# Nanobody design against a Halogeometricum borinquense protein

The target is a twin-arginine translocation signal domain-containing protein: MKRRTFITGAVGVGVIAVGGTSAAYVFDQSKENSKEKVAKDVPESVEEVKPLAEAFHKRISPHFDDVRVFISRDGEIIMEYATNTKSQSALNTEFSQIAAEYADVAADYKPTTLSMVTGPVQGIVPVSSLKAYLRDDINKKAFLQTIQVTDVERNNNR

The starting nanobody binder, numbered sequentially along its chain: QVQLQESGGGLVQAGGSLRLSCAASGTISFLDPMGWYRQAPGKEREFVATILLNTIPKYADSVKGRFTISRDNAKNTVYLQMNSLKPEDTAVYYCAVRGARARRFQYWGQGTQVTVSS

Folding the sequences together gives this model.
Amino acid sequence: MKRRTFITGAVGVGVIAVGGTSAAYVFDQSKENSKEKVAKDVPESVEEVKPLAEAFHKRISPHFDDVRVFISRDGEIIMEYATNTKSQSALNTEFSQIAAEYADVAADYKPTTLSMVTGPVQGIVPVSSLKAYLRDDINKKAFLQTIQVTDVERNNNR
Amino acid sequence: QVQLQESGGGLVQAGGSLRLSCAASGTISFLDPMGWYRQAPGKEREFVATILLNTIPKYADSVKGRFTISRDNAKNTVYLQMNSLKPEDTAVYYCAVRGARARRFQYWGQGTQVTVSS
Repeated sequence: MKRRTFITGAVGVGVIAVGGTSAAYVFDQSKENSKEKVAKDVPESVEEVKPLAEAFHKRISPHFDDVRVFISRDGEIIMEYATNTKSQSALNTEFSQIAAEYADVAADYKPTTLSMVTGPVQGIVPVSSLKAYLRDDINKKAFLQTIQVTDVERNNNR
Repeated sequence: QVQLQESGGGLVQAGGSLRLSCAASGTISFLDPMGWYRQAPGKEREFVATILLNTIPKYADSVKGRFTISRDNAKNTVYLQMNSLKPEDTAVYYCAVRGARARRFQYWGQGTQVTVSS
């Protein structure tokens, strides 16, 4: 199988199984990585993020279709899901709603960047703005306005 | 199934401008990237520009600064504003659509001729 690194910056060395398409793979995958077992090859940056990623997955997965949550080698969280929105405006509102839920969960953990990926589009919640919001340095409106909407890099024969 | 119809091609002098349009019909999503490719005689089809949503364009280096892609998702229509045209821009221009989860562009129009005379 050729690695499917194009869906996320999750492609890196050694943390996530090839393909990056496995929903909740990092959390459920490791039969060797059961809740009491820690894989020795998992970088500390990923281990530090696992509690947040699991809490976020639990919070968000009942509300969206095809939810998969990954952790990149740099310890960033990627949520891959299928949007049911029909316009860019509705998608932006949805990203804001997910980001708000993420911020609520992240208040209890070490925060990291979240990427919300649906098809070729990603919305990025930068850790810098998340931290500023959690510290009350900026309000919720200002925080949500920092979401960056960009193209997910995709491998193709074009 | 997606059907694509280009319009706006023609003959123009070097330095001039043209605006291409492509209307898409059928099963298309606002998440489906749309784009423009071109093929000059005896050459392979080459990338010109793509747009995701109506806010995320990409351009081939040869057209950056001269061409602008835009999209109206309500009309499922993509546009290519071509300014400062050069004889090297002479080609058949094709509109293309890629499914949101597809790896490559799957649907193509029949093309519209752009001819730039010196």

All structures and outcomes here are model predictions, not laboratory measurements.

## Ile56 to Val

Problem: The binder's Ile56, in CDR2, rests against target Val149 and Thr150. How does shortening it to Val change binding?

Solution: It erodes predicted binding, so the starting design stays. No reliable pose emerges; the missing methyl group may matter in this context.

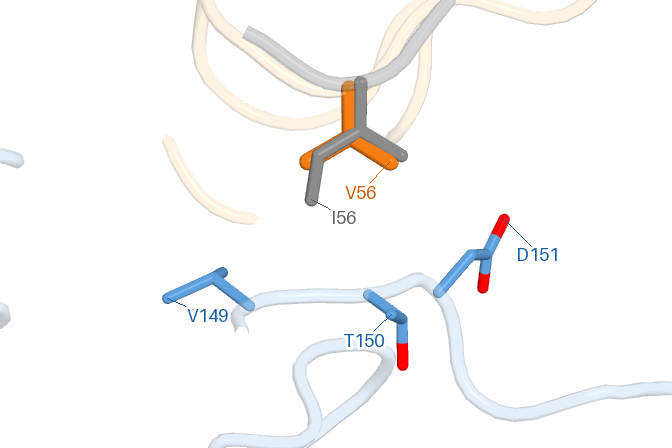
Ile56 to Val near target Val149, Thr150 and Asp151, with the old side chain gray, the new one orange and target residues blue. The close-ups each come from a single predicted structure, whose polar contacts are dashed; some don't hold up in repeat predictions, and the text doesn't count them.

## Leu53 to Asn, Ile56 to Asn, Arg103 to Phe

Problem: Leu53 contacts target Gln88 and Val121, Ile56 meets Val149 and Thr150, and CDR3's Arg103 grazes Asn155. Do these mutations favour binding or disfavour it?

Solution: They are predicted to disfavour it and are dropped. The pose is uncertain, but polar amides may suit the target's valines poorly.

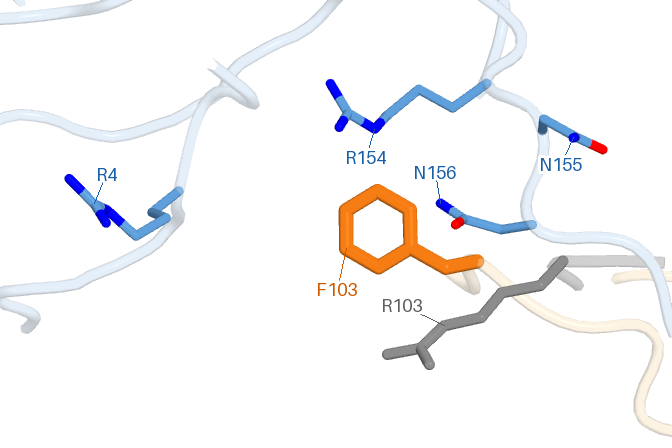
Arg103 to Phe near target Arg154, Asn155 and Asn156.

## Phe30 to His, Asn54 to Leu

Problem: Phe30, in CDR1, lies against target Thr85, Lys86, Ser87, Gln88 and Leu91, while Asn54 brushes Gln88. Does this mutant hold on any differently?

Solution: Yes, its predicted hold weakens, and it is discarded. It cannot be placed reliably; His may be too small and polar to replace Phe, though either mutation could be responsible.

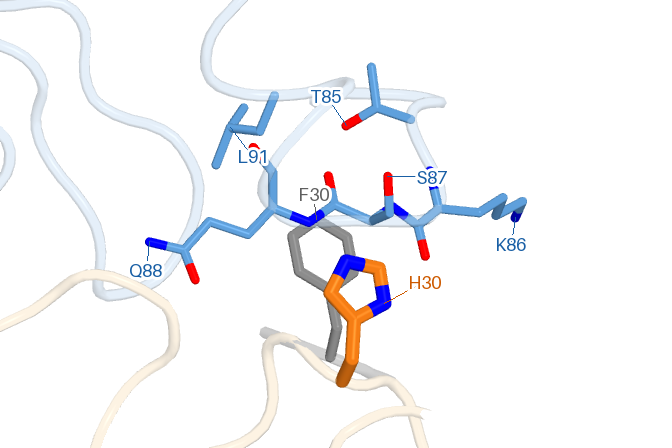
Phe30 to His, overlaid on the earlier pose, beside target Thr85 to Gln88 and Leu91.

## Asn54 to Glu

Problem: CDR2's Asn54 makes only glancing contact with target Gln88. Does Glu improve complementarity?

Solution: Yes, predicted binding improves, making this the best design so far. Glu54 forms a backbone hydrogen bond with Gln88, which may steady the loop, though this does not establish a role for its charge.

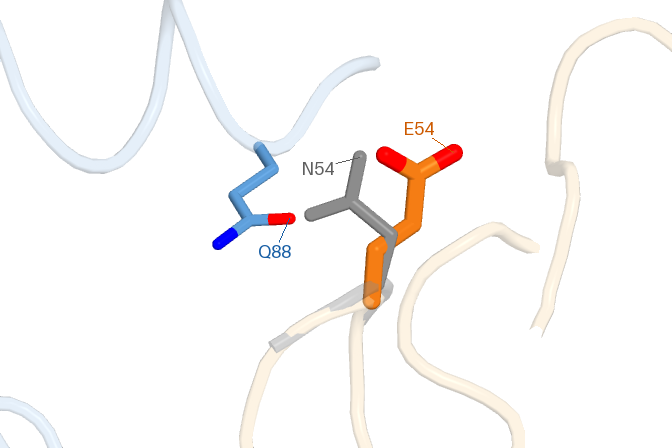
Asn54 to Glu beside target Gln88.

## Lys58 to Asn, Arg101 to Gly, Arg103 to Lys

Problem: Lys58 forms a salt bridge with target Asp151, Arg101 has no stable contact, and Arg103 now has a backbone hydrogen bond with Arg158. How do these mutations change binding?

Solution: They boost predicted binding, and all three are kept. Asn58 only skims the target, but the binder's Arg98 takes over the bridge to Asp151. Lys103 contacts target Glu153 and makes a backbone hydrogen bond with Asn156. This rearranged pairing may explain the gain, but no single mutation can claim it.

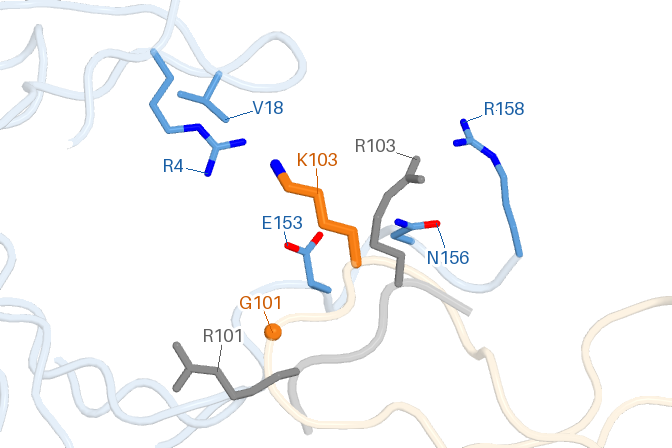
Arg103 to Lys and Arg101 to Gly near target Glu153, Asn156 and Arg158.

## Asp32 to Glu

Problem: CDR1's Asp32 has no lasting target contact. Does the longer Glu favour binding or disfavour it?

Solution: It strongly disfavours predicted binding and is rejected. Glu32 gains no partner, while the binder's Tyr37 and Leu52 lose packing against target Asn157 and Thr150, respectively. The effect seems indirect, perhaps through loop shape.

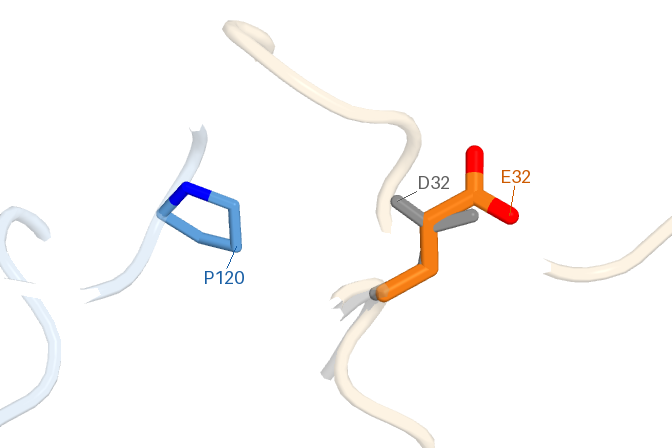
Asp32 to Glu near target Pro120.

## Thr55 to Phe, Arg98 to Ile

Problem: Thr55 hydrogen-bonds to target Gln88, while Arg98 bridges to Asp151 and contacts Glu153. Does this mutant hold on any differently?

Solution: Yes, it is predicted to hold far less well and is set aside. No dependable pose remains. Neither hydrophobic side chain can reproduce those polar bonds, a likely cost.

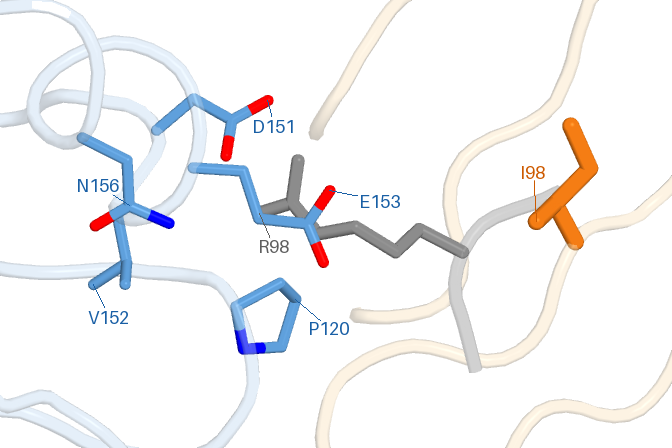
Arg98 to Ile near target Asp151 and Glu153.

## Leu31 to Ile, Asp32 to Glu

Problem: Leu31 sits against target Pro120 and Val121, and Asp32 has no regular partner. Does this pair improve complementarity?

Solution: No, predicted binding worsens, and neither is kept. Ile31 preserves both contacts, but the same Tyr37 and Leu52 contacts vanish as with Glu32 alone, which casts suspicion on Glu32. The binder's Lys103 also loses its hydrogen bond with target Asn156.

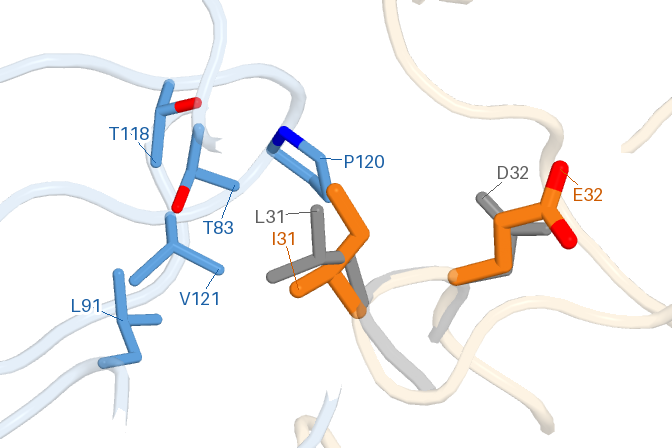
Leu31 to Ile and Asp32 to Glu near target Pro120 and Val121.

## Pro33 to Ile

Problem: CDR1's Pro33 nestles against target Pro120. How does Ile change binding?

Solution: It erodes predicted binding, so Pro stays. Ile33 still touches Pro120, but other contacts are both gained and lost, with the binder's Leu31 losing Pro120. Proline's rigid ring may help position the loop.

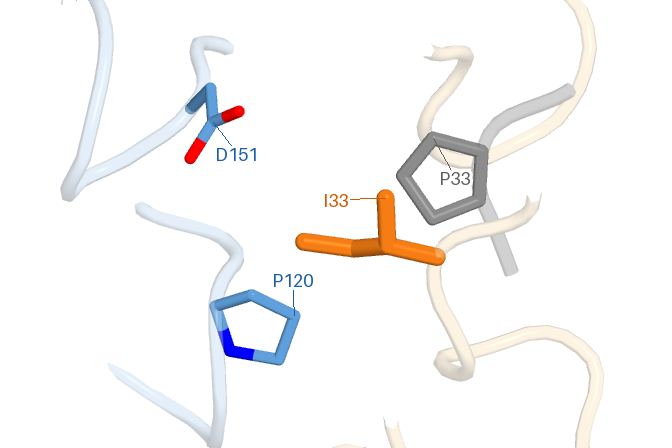
Pro33 to Ile near target Pro120 and Asp151.

## Leu53 to Ile, Ile56 to Ser, Arg98 to Gln

Problem: Leu53 touches target Gln88, Ile56 touches Val149, and Arg98 engages Asp151 and Glu153. Do these mutations favour binding or disfavour it?

Solution: They heavily disfavour predicted binding and are dropped. The pose is unresolved, but Gln cannot form a salt bridge and Ser offers little hydrophobic surface, so both could contribute.

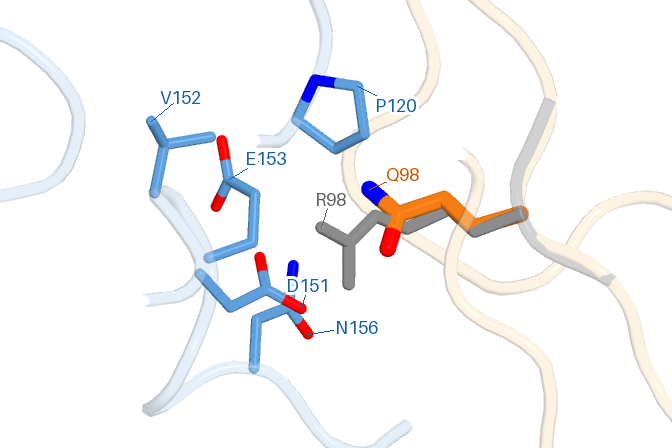
Arg98 to Gln, overlaid on the earlier pose, near target Asp151 and Glu153.

## Pro33 to Val, Glu54 to Gly, Lys103 to Arg

Problem: Pro33 meets target Pro120, Glu54 bonds with Gln88, and Lys103 engages Glu153 and Asn156. Does this mutant hold on any differently?

Solution: Yes, its predicted hold is much weaker, and it is discarded. With no trustworthy pose, one guess is that removing Pro and adding Gly loosens two binding loops.

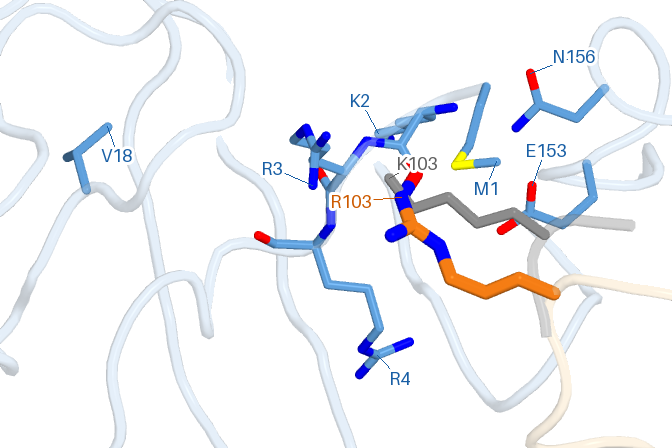
Lys103 to Arg near target Glu153 and Asn156.

## Leu31 to Met, Ile56 to Val

Problem: Leu31 contacts target Pro120 and Val121, and Ile56 contacts Val149. Does this pair improve complementarity?

Solution: Yes, predicted binding improves greatly, giving a new best design so far. Met31 keeps both contacts and reaches target Thr83 and Leu91, while Val56 retains Val149. The binder's Lys103 gains a salt bridge with target Glu153.

Flexible, unbranched Met plausibly fills this patch better. Val56 alone hurt the starting design, but its surroundings have since changed, so credit cannot be divided.

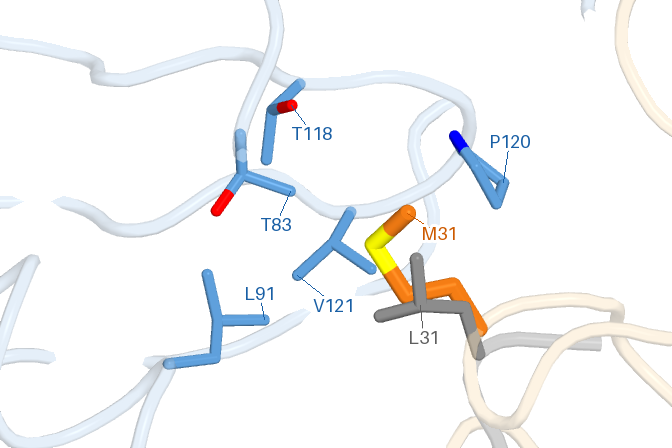
Leu31 to Met among target Thr83, Leu91, Pro120 and Val121.

## Phe30 to Val, Leu53 to Met, Ala102 to Thr

Problem: Phe30 covers target Thr85 to Gln88 and Leu91, Leu53 touches Gln88, and Ala102 has no steady partner. How do these mutations change binding?

Solution: They sharply erode predicted binding and are rejected. Met53 adds target Val121 and Thr102 makes a backbone hydrogen bond with Asn156, but Val30 merely grazes Lys86. The binder's Met31 also loses target Thr83 and Leu91. Losing the aromatic ring probably outweighs the gains.

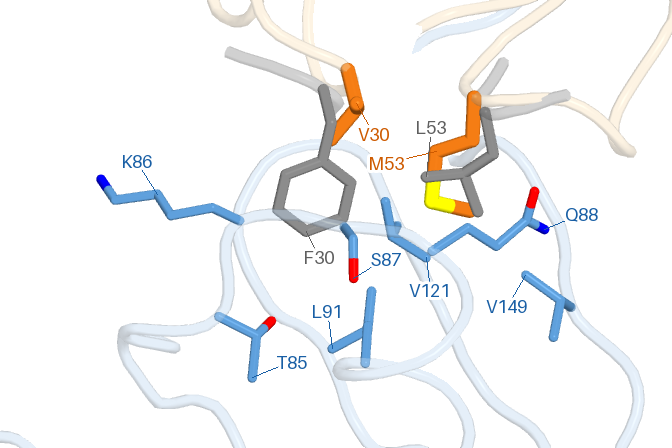
Phe30 to Val and Leu53 to Met near target Lys86, Gln88, Leu91 and Val121.

## Phe30 to Ala, Gly101 to Lys

Problem: Phe30 spans that same target patch, while Gly101 makes no consistent contact. Does this pair favour binding or disfavour it?

Solution: It strongly disfavours predicted binding and is dropped. No convincing pose appears. Ala probably leaves the patch uncovered, although Lys101 may contribute too.

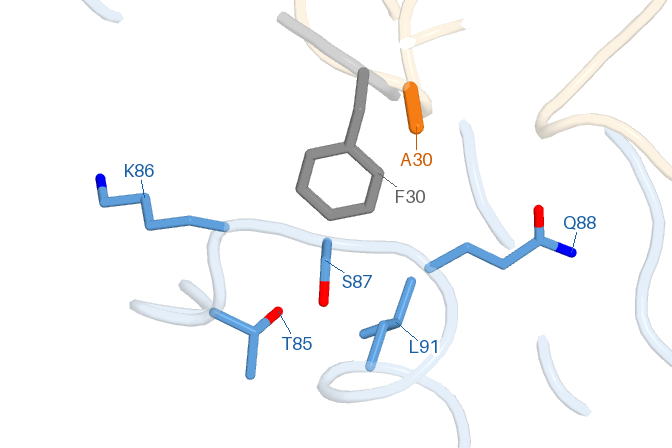
Phe30 to Ala, overlaid on the earlier pose, beside target Thr85 to Gln88 and Leu91.

## Pro33 to Ala, Leu52 to Glu, Arg104 to Asn

Problem: Pro33 touches target Pro120; Leu52 contacts Pro120, Val121, Thr150 and Asp151; and Arg104 skims Asn156 and Arg158. Does this mutant hold on any differently?

Solution: Yes, its predicted hold falls steeply, and it is set aside. The pose is uncertain, but Glu52 would bring negative charge against hydrophobic residues and Asp151, a likely mismatch.

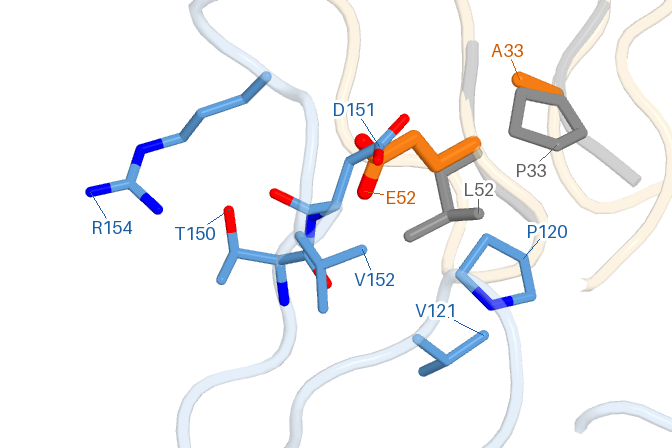
Leu52 to Glu and Pro33 to Ala, overlaid on the earlier pose, near target Pro120, Val121 and Asp151.

## Glu54 to Asn, Gly101 to Arg, Lys103 to Arg

Problem: Glu54 bonds with target Gln88, Gly101 has no stable partner, and Lys103 engages Glu153 and Asn156. Does restoring the original residues improve complementarity?

Solution: No, predicted binding worsens greatly, and the reversions are rejected. Asn54 adds a hydrogen bond with Gln88, and Arg101 finds no partner. Arg103 keeps the Glu153 bridge but loses the Asn156 bond, and the binder's Met31 loses target Leu91. These modest shifts do not readily explain so large a drop.

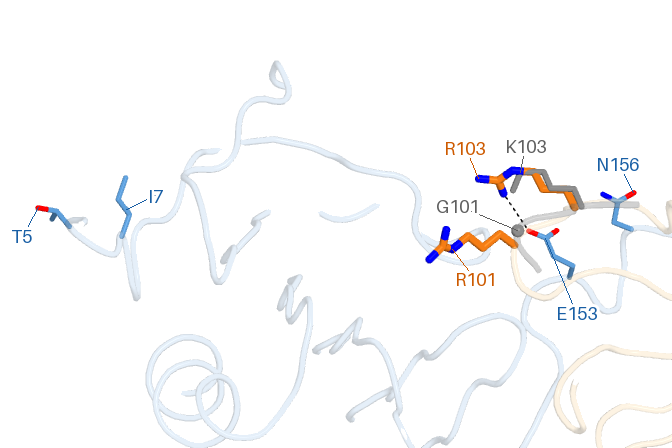
Lys103 to Arg and Gly101 to Arg near target Glu153 and Asn156.

## What this target wants

The best design overall carries Leu31 to Met, Asn54 to Glu, Ile56 to Val, Lys58 to Asn, Arg101 to Gly and Arg103 to Lys. It is predicted to bind far better than the start, with a confidently modelled interface.

Its sequence: QVQLQESGGGLVQAGGSLRLSCAASGTISFMDPMGWYRQAPGKEREFVATILLETVPNYADSVKGRFTISRDNAKNTVYLQMNSLKPEDTAVYYCAVRGAGAKRFQYWGQGTQVTVSS

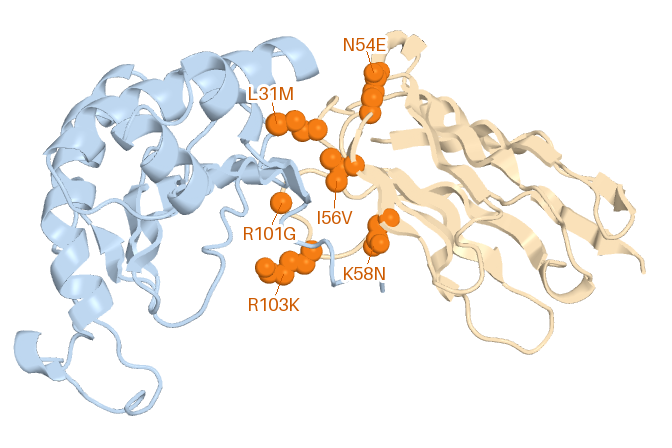
The final complex, with the target pale blue, the binder pale orange and the changed side chains as orange spheres.

The predictions favour a large aromatic at binder position 30, over target Thr85 to Gln88 and Leu91. Around target Pro120 and Val121, they favour flexible Met31, rigid Pro33 and hydrophobic Leu52, with a small hydrophobic residue at 56 against Val149.

Target Gln88 suits packing from the binder's Leu53 and hydrogen bonds with Glu54 and Thr55. The target's acidic Asp151 and Glu153 suit positively charged Arg98 and Lys103, while framework Tyr37 and Phe47 rest against target Asn157.

The predictions argue against lengthening the binder's Asp32 or replacing Pro33. More tentatively, since these mutations come in groups, they warn against shrinking Phe30, making 52 or 56 polar, and removing the charge at 98.